# Fitting a helical minibinder to a Cyanovirin-N domain

How does a binder grip a surface where greasy side chains lie among acidic ones and exposed backbone needs hydrogen-bond partners? That is the problem posed by this site on a Cyanovirin-N domain-containing protein from unclassified Betaproteobacteria. Covering nonpolar groups generally pays, but any polar group cut off from water needs a replacement partner.

The target sequence is: MSNSLKISILSAIMLQIPCGHATDTNCKLTVNGGIGMNGACTFNAETGEFSDGLLKTACRSGMAECHPDDLEVIRGGVFGHIVAKDGTWEFCWNNGGYTEINECFEGLRREYSCWLKPHKVVFCVDQ

The starting design, a minibinder of 64 residues, is: MTKEEVQKFIDSTAEKLSTGEISTSEELMAALDELEKYQKFATLEQRKQIGELMLKALKILKAN

Folding the sequences together gives this model.
Amino acid sequence: MSNSLKISILSAIMLQIPCGHATDTNCKLTVNGGIGMNGACTFNAETGEFSDGLLKTACRSGMAECHPDDLEVIRGGVFGHIVAKDGTWEFCWNNGGYTEINECFEGLRREYSCWLKPHKVVFCVDQ
Amino acid sequence: MTKEEVQKFIDSTAEKLSTGEISTSEELMAALDELEKYQKFATLEQRKQIGELMLKALKILKAN
């Protein structure tokens, strides 16, 4: 019985991974050859979520002259996620959207700190 | 643009919002526009500070 306790304690320590924390890092993203991100970003390795943290003001009403009550501060940059799917990886991003994911690519492969699909997307974290 | 130049802008804008030097709707809208433009040159920590100022400026604007 004492041997199983020793194994359980050691296994629990070695298998415990902190979860849910986005970290400040650097991201590089190209989509269809265009630069989407190149610099400071947040990345959550557990969820695959990323963001460049850029904001903008926008008008909720969409009117040419925006009443102050309709002004919002929203995400104005690039955000999305990279997640494992069916033995490959799926990359999804807002592609200019303010609140929504608008474009996904499937079948990426991971190479070191990058995920790529030739001629479609290259996403790298950590420099 | 240097990190120090961005920080000077952040600190100046924060002071002007606190003292009321930026207070009219036109001034607050201009401040929001400038804050957006500086983000491209900012570190991630500075972007967080800029975001806080954008929310503060918006709150003041909506109170007008």
């Amino acid at each position: 019985m004492s041997n199983s306790l020793k194994i359980s304690i050691l296994s629990a320590i070695m298998l415990q991974i902190p979860c849910g924390h986005a970290t400040d890092t650097n991201c590089k993203l190209t989509v269809n050859g265009g630069i989407g991100m190149n610099g400071a970003c947040t990345f959550n390795a557990e969820t695959g979520e990323f963001s460049d943290g850029l904001l903008k003001t926008a008008c909720r009403s969409g009117m040419a002259e925006c009443h102050p009550d309709d002004l919002e501060v929203i995400r104005g940059g690039v955000f999305g996620h990279i997640v494992a799917k069916d033995g490959t990886w799926e990359f999804c991003w807002n592609n200019g959207g303010y609140t929504e994911i608008n474009e996904c690519f499937e079948g990426l492969r991971r190479e070191y700190s990058c995920w790529l699909k030739p001629h479609k997307v290259v996403f790298c974290v950590d420099q | 643009m240097t990190k120090e130049e961005v920080q000077k802008f952040i600190d100046s804008t924060a002071e002007k919002l606190s003292t009321g030097e930026i207070s009219t709707s036109e001034e607050l809208m201009a401040a929001l526009d400038e804050l957006e433009k500086y983000q491209k040159f900012a570190t991630l920590e500075q972007r967080k500070q800029i975001g806080e100022l954008m929310l503060k400026a918006l709150k003041i604007l909506k109170a007008n």

Every structure and binding verdict here comes from computation, with no experimental measurement behind it. Each variant is made from the best design so far, called the baseline, and judged against it.

## The central strand and its neighbors

The first variant combines Q39->E and L58->I. Binder Q39, on helix 2, rests against target L54 and L55 and hydrogen-bonds to the latter's backbone, while binder L58, on helix 3, meets target L71 and E72. This mutant should bind the target less avidly than the baseline.

Both new residues keep those partners, but binder M54 loses touch with target K56. A new charge beside leucines or a branched isoleucine crowding the helix could be responsible. Neither swap is kept.

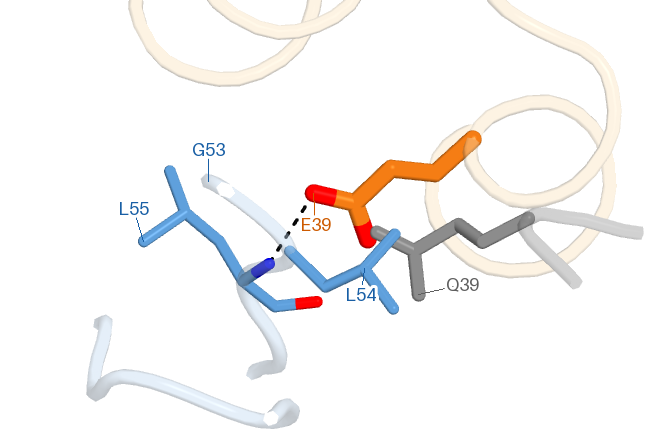
Binder Q39->E is shown near target G53, L54 and L55, with the old side chain gray, the new one orange and target residues blue. These views use one predicted model apiece and draw its polar contacts as dashes; a bond that most other predictions lack is treated as absent in the text.

Next come R47->M and M54->A. Binder R47 hydrogen-bonds to the backbone of target D52 and leans on target L54; binder M54 lies against target L55, K56 and V73. As a result of these swaps, much of the predicted affinity is lost.

The variant cannot be placed reliably on the target, so its contacts are unknown. Methionine cannot donate arginine's hydrogen bond and alanine fills little space, and either change might matter.

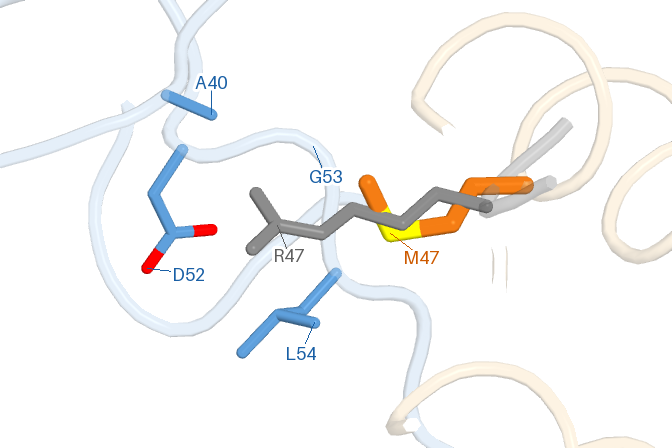
Binder R47->M is shown with target A40, D52, G53 and L54.

Another variant pairs Q39->D, at the glutamine bonded to the backbone of target L55, with L55->H, at the binder leucine touching target V73. What the pair does, basically, is reduce predicted binding.

D39 keeps the hydrogen bond but no longer nestles against target L55, and H55 still reaches V73. Aspartate may be too short, or histidine too polar for a valine neighbor.

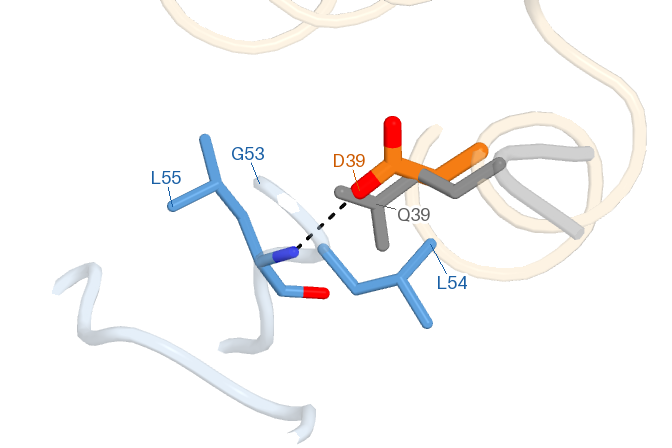
Binder Q39->D appears beside target G53, L54 and L55.

The swaps R47->K and M54->W revisit the arginine at target D52 and L54 and the methionine at target L55, K56 and V73. The computed verdict on this variant is strongly detrimental.

K47 retains the backbone bond but leaves target L54. W54 keeps methionine's partners and adds a hydrogen bond to target T57, yet binder L32 and E36 both lose their hold on that threonine. The large ring plausibly displaces its neighbors, so a new bond must be weighed against what it disturbs.

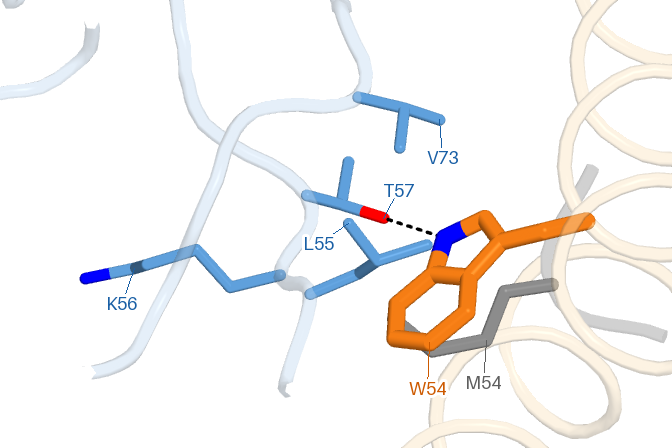
Binder M54->W is drawn among target L55, K56, T57 and V73.

The single swap L32->Y changes a helix 2 leucine that sits against target T57. The mutant should bind far less avidly than the baseline.

No trustworthy bound arrangement emerges. A reasonable inference is that tyrosine's ring needs more room than this position offers.

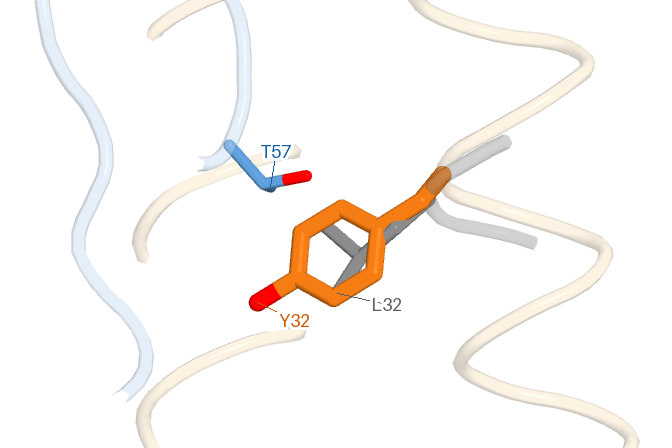
Binder L32->Y is shown next to target T57.

In the next variant, M54->Q alters the contact with target L55, K56 and V73. Alongside it, K62->M replaces a helix 3 lysine that lies along target P68, D69 and L71 and hydrogen-bonds to the L71 backbone. As a result, modelled affinity falls sharply.

Q54 misses K56, and M62 only grazes the lysine's former partners. Target T57 also loses its contact with binder L32 and its side-chain bond to binder E36. Poorer central packing and a missing backbone anchor may both contribute.

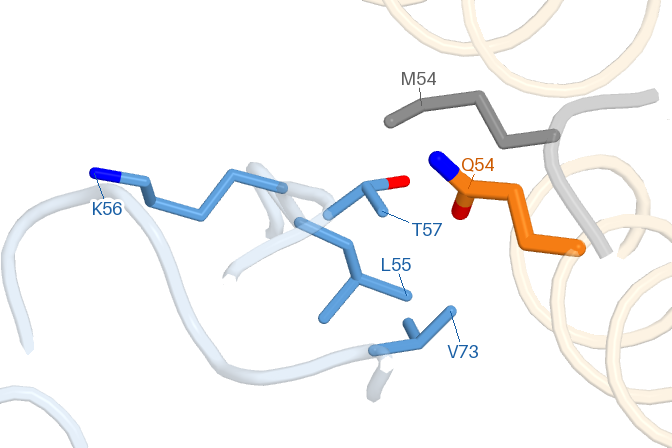
Binder M54->Q appears with target L55, K56, T57 and V73.

L32->S puts a small polar residue in place of the leucine touching target T57. What this swap does, in the prediction, is leave binding about as it was, so the baseline keeps leucine.

S32 hydrogen-bonds to T57, while binder E36 gives up its bond to that side chain. The exchange seems roughly even, suggesting that leucine's packing here is replaceable.

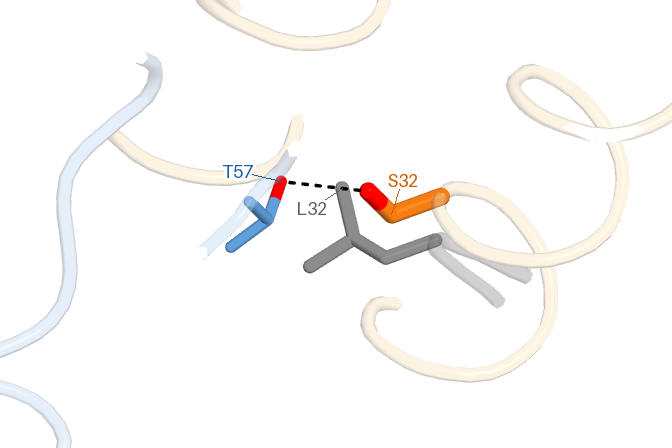
Binder L32->S is drawn beside target T57.

Q39->Y and M54->Y place tyrosines where glutamine meets target L54 and L55 and methionine meets target L55, K56 and V73. Once the variant is modelled, the verdict is severely detrimental.

The binder has no dependable position on the target. One or both rings may be too bulky to lie against the strand, though there are no contacts to confirm this.

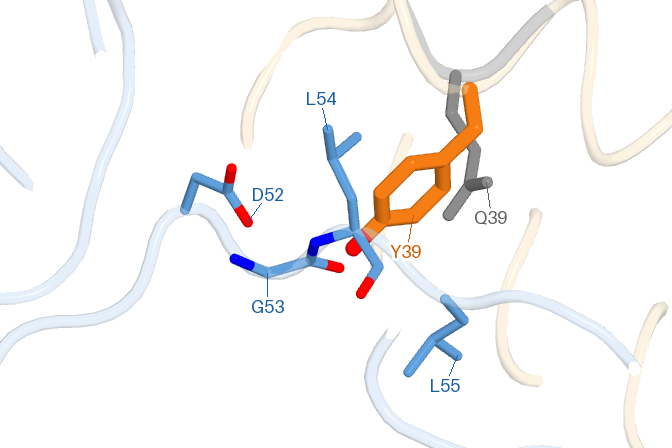
Binder Q39->Y, overlaid on the earlier design's pose, is shown with target D52, G53, L54 and L55.

## Charged side chains across the interface

K48->R changes the helix 3 lysine that forms a salt bridge with target D24. This mutant should bind the target more avidly than the baseline, and it becomes the new baseline.

R48 bridges to the same aspartate, so the partners alone do not explain the gain. Arginine's flat, multi-pronged guanidinium group may meet the carboxylate with better geometry than lysine's amine does.

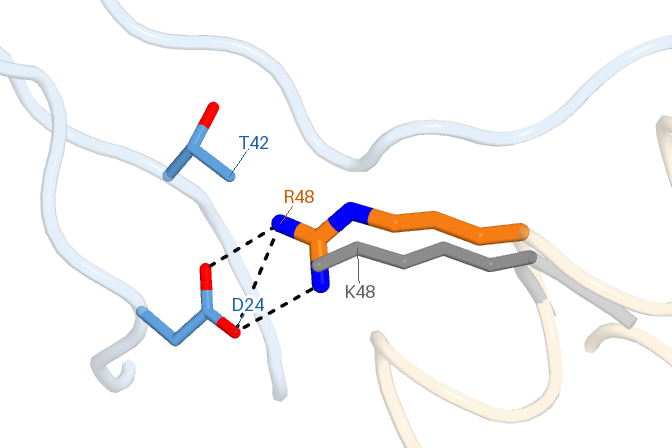
Binder K48->R is shown with target D24 and T42.

With R48 in place, R47->Y changes the adjacent arginine, which bonds to the backbone of target D52 and touches target L54. As a result of this swap, a great deal of expected affinity is lost.

The model settles on no convincing complex. Because the swap stands alone, it points directly to position 47, where arginine probably combines reach, packing and hydrogen bonding in a way that tyrosine cannot.

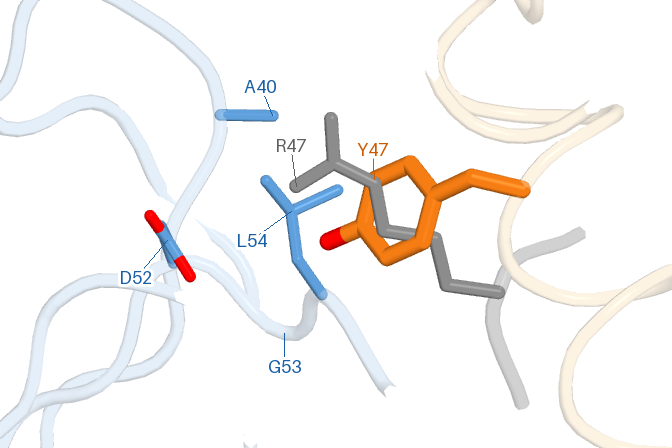
Binder R47->Y appears near target A40, D52, G53 and L54.

E36->D and L55->V each shorten a side chain. In this baseline, binder E36 lies against target K56 and bonds to the T57 backbone, and binder L55 touches target V73. What the shortening does is reduce computed binding.

D36 merely brushes target L55, while V55 still meets V73. Binder L44 also parts from target T42, and binder M54 from target K56. Aspartate keeps the charge but apparently lacks the reach for the backbone bond.

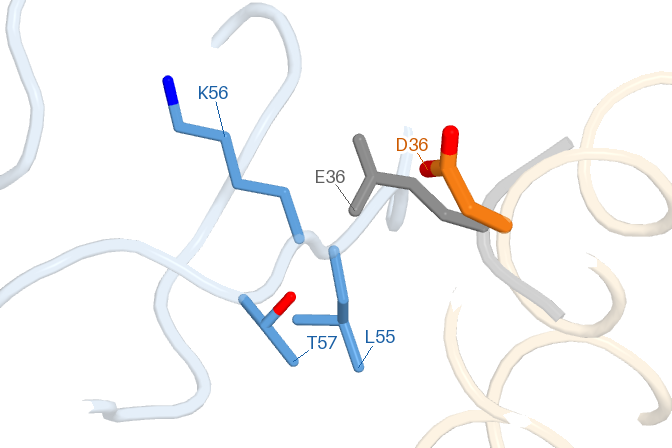
Binder E36->D is drawn with target L55, K56 and T57.

E36->F replaces that same glutamate at target K56 and T57, while M54->S shrinks the methionine spanning target L55, K56 and V73. The predicted verdict is heavily detrimental.

F36 spreads over target L55, K56, T57 and V73 without a hydrogen bond, and S54 hardly reaches V73. Broad aromatic contact seems unable to make up for losing the backbone bond and methionine's packing together.

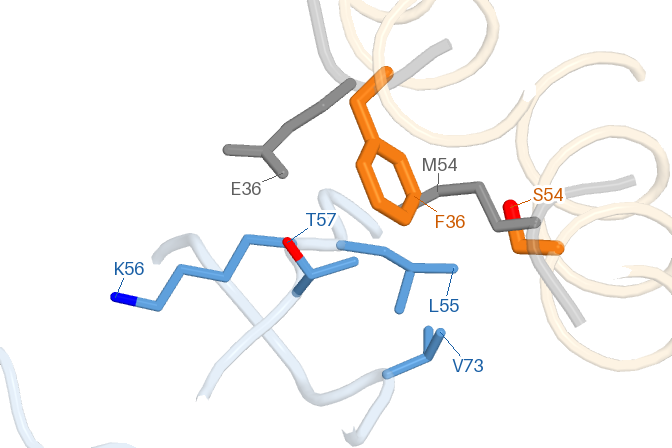
Binder E36->F and M54->S are shown against target L55, K56, T57 and V73.

## The patch around target D24

K37->A changes a helix 2 lysine with no lasting target contact, and L44->A trims a helix 3 leucine that covers target D24, A40, C41 and T42. The double mutant should bind more avidly than the baseline, and both swaps carry forward.

A44 touches only D24, and binder E45 now sits near that aspartate, like charge facing like. A37 stays clear of the target. These contacts do not account for the gain; alanine's preference for helices is one possible cause.

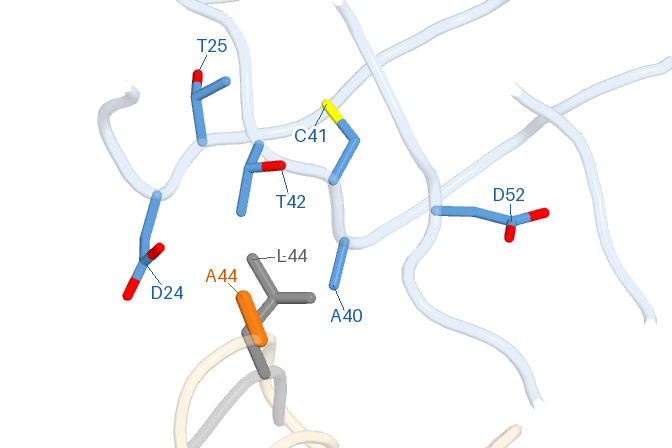
Binder L44->A appears with target D24, A40, C41, T42 and D52.

D33->S then replaces a helix 2 aspartate that skims target T57, while A44->M lengthens the new alanine at target D24. As a result, predicted affinity is gained, and this variant becomes the baseline.

M44 extends across target D24, A40, C41, T42 and D52, and the close approach of binder E45 to D24 disappears. S33 has no stable partner on the target. Flexible methionine plausibly molds to this patch, though removing a negative charge near an acidic site may also help.

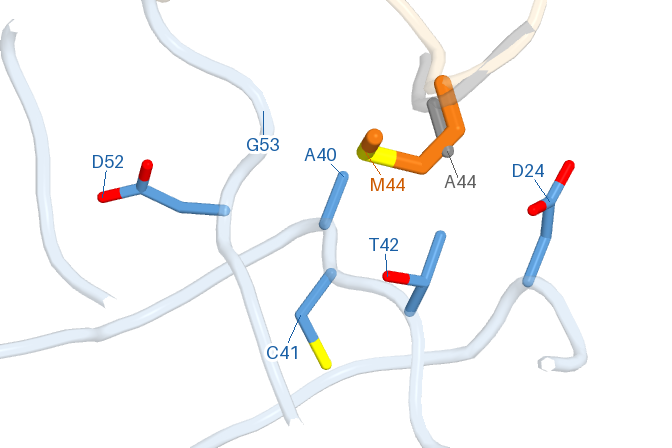
Binder A44->M is drawn among target D24, A40, C41, T42 and D52.

E45->R reverses the charge of a binder residue that now only grazes target D24, and L55->V shortens the binder leucine on target V73. What these swaps do, basically, is leave expected binding unchanged, and neither is adopted.

R45 forms no salt bridge, and V55 makes only faint contact with V73. Unless their effects cancel, both positions look tolerant, which suggests that E36->D caused the earlier loss when paired with L55->V.

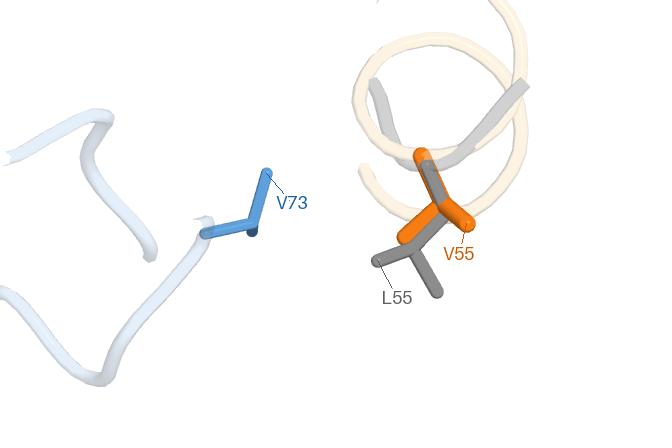
Binder L55->V is shown beside target V73.

M44->K and R48->D change the methionine covering the patch around target A40 and the arginine paired with target D24. The computed verdict is strongly detrimental.

K44 touches only D24, and D48 makes no sustained contact with the target. The salt bridge is gone, and aspartate probably repels its would-be partner. Lost packing at position 44 may add to the cost, although the alanine variant fares well with equally sparse contact.

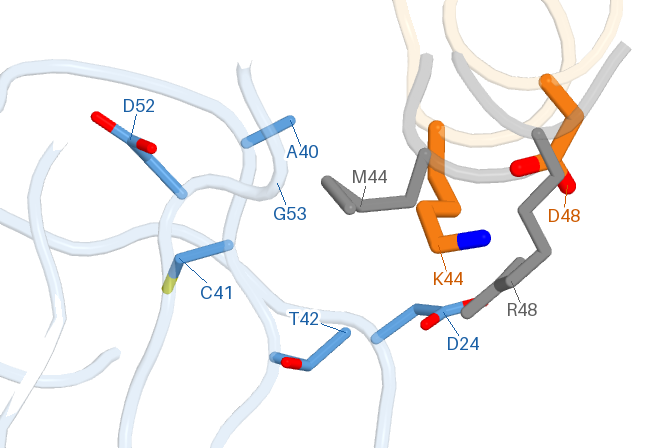
Binder M44->K and R48->D appear with target D24, A40, C41, T42 and D52.

## The interface as a whole

The best design carries D33->S, K37->A, L44->M and K48->R relative to the start. It is predicted to bind far better than the starting design, with a confidently modelled interface.

Its sequence is: MTKEEVQKFIDSTAEKLSTGEISTSEELMAALSELEAYQKFATMEQRRQIGELMLKALKILKAN

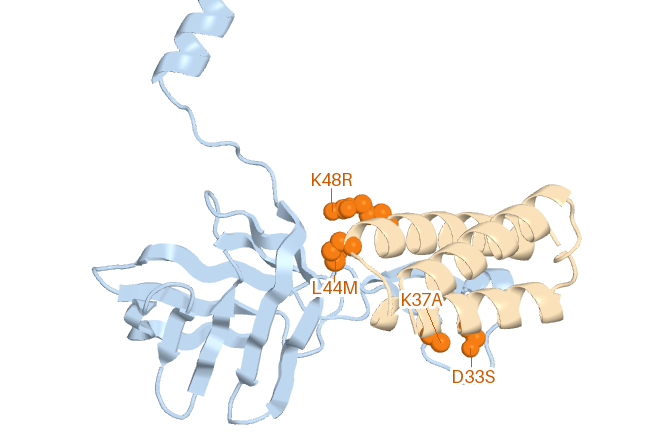
The whole final complex shows the target in pale blue and the binder in pale orange, with side chains that differ from the start as orange spheres.

The predictions favor long polar side chains that reach the target's backbone: binder E36 to target T57, Q39 to L55, R47 to A40 and D52, and K62 to L71. They also favor arginine at binder position 48, facing target D24, the only gain traced to a single swap.

For nonpolar packing, they favor binder M54 against target L55, K56 and V73, supported by binder M29 and L58 around target L71 and binder L61 at target P68. Methionine suits position 44, though alanine is also accommodated. Position 32 accepts leucine or serine, and positions 45 and 55 appear to allow some freedom.

The predictions argue against tyrosine at binder positions 32 and 47. With less certainty, because those swaps come in pairs, they also disfavor shortening E36 or Q39, placing an acid at position 48, and giving position 54 a small, polar or aromatic side chain.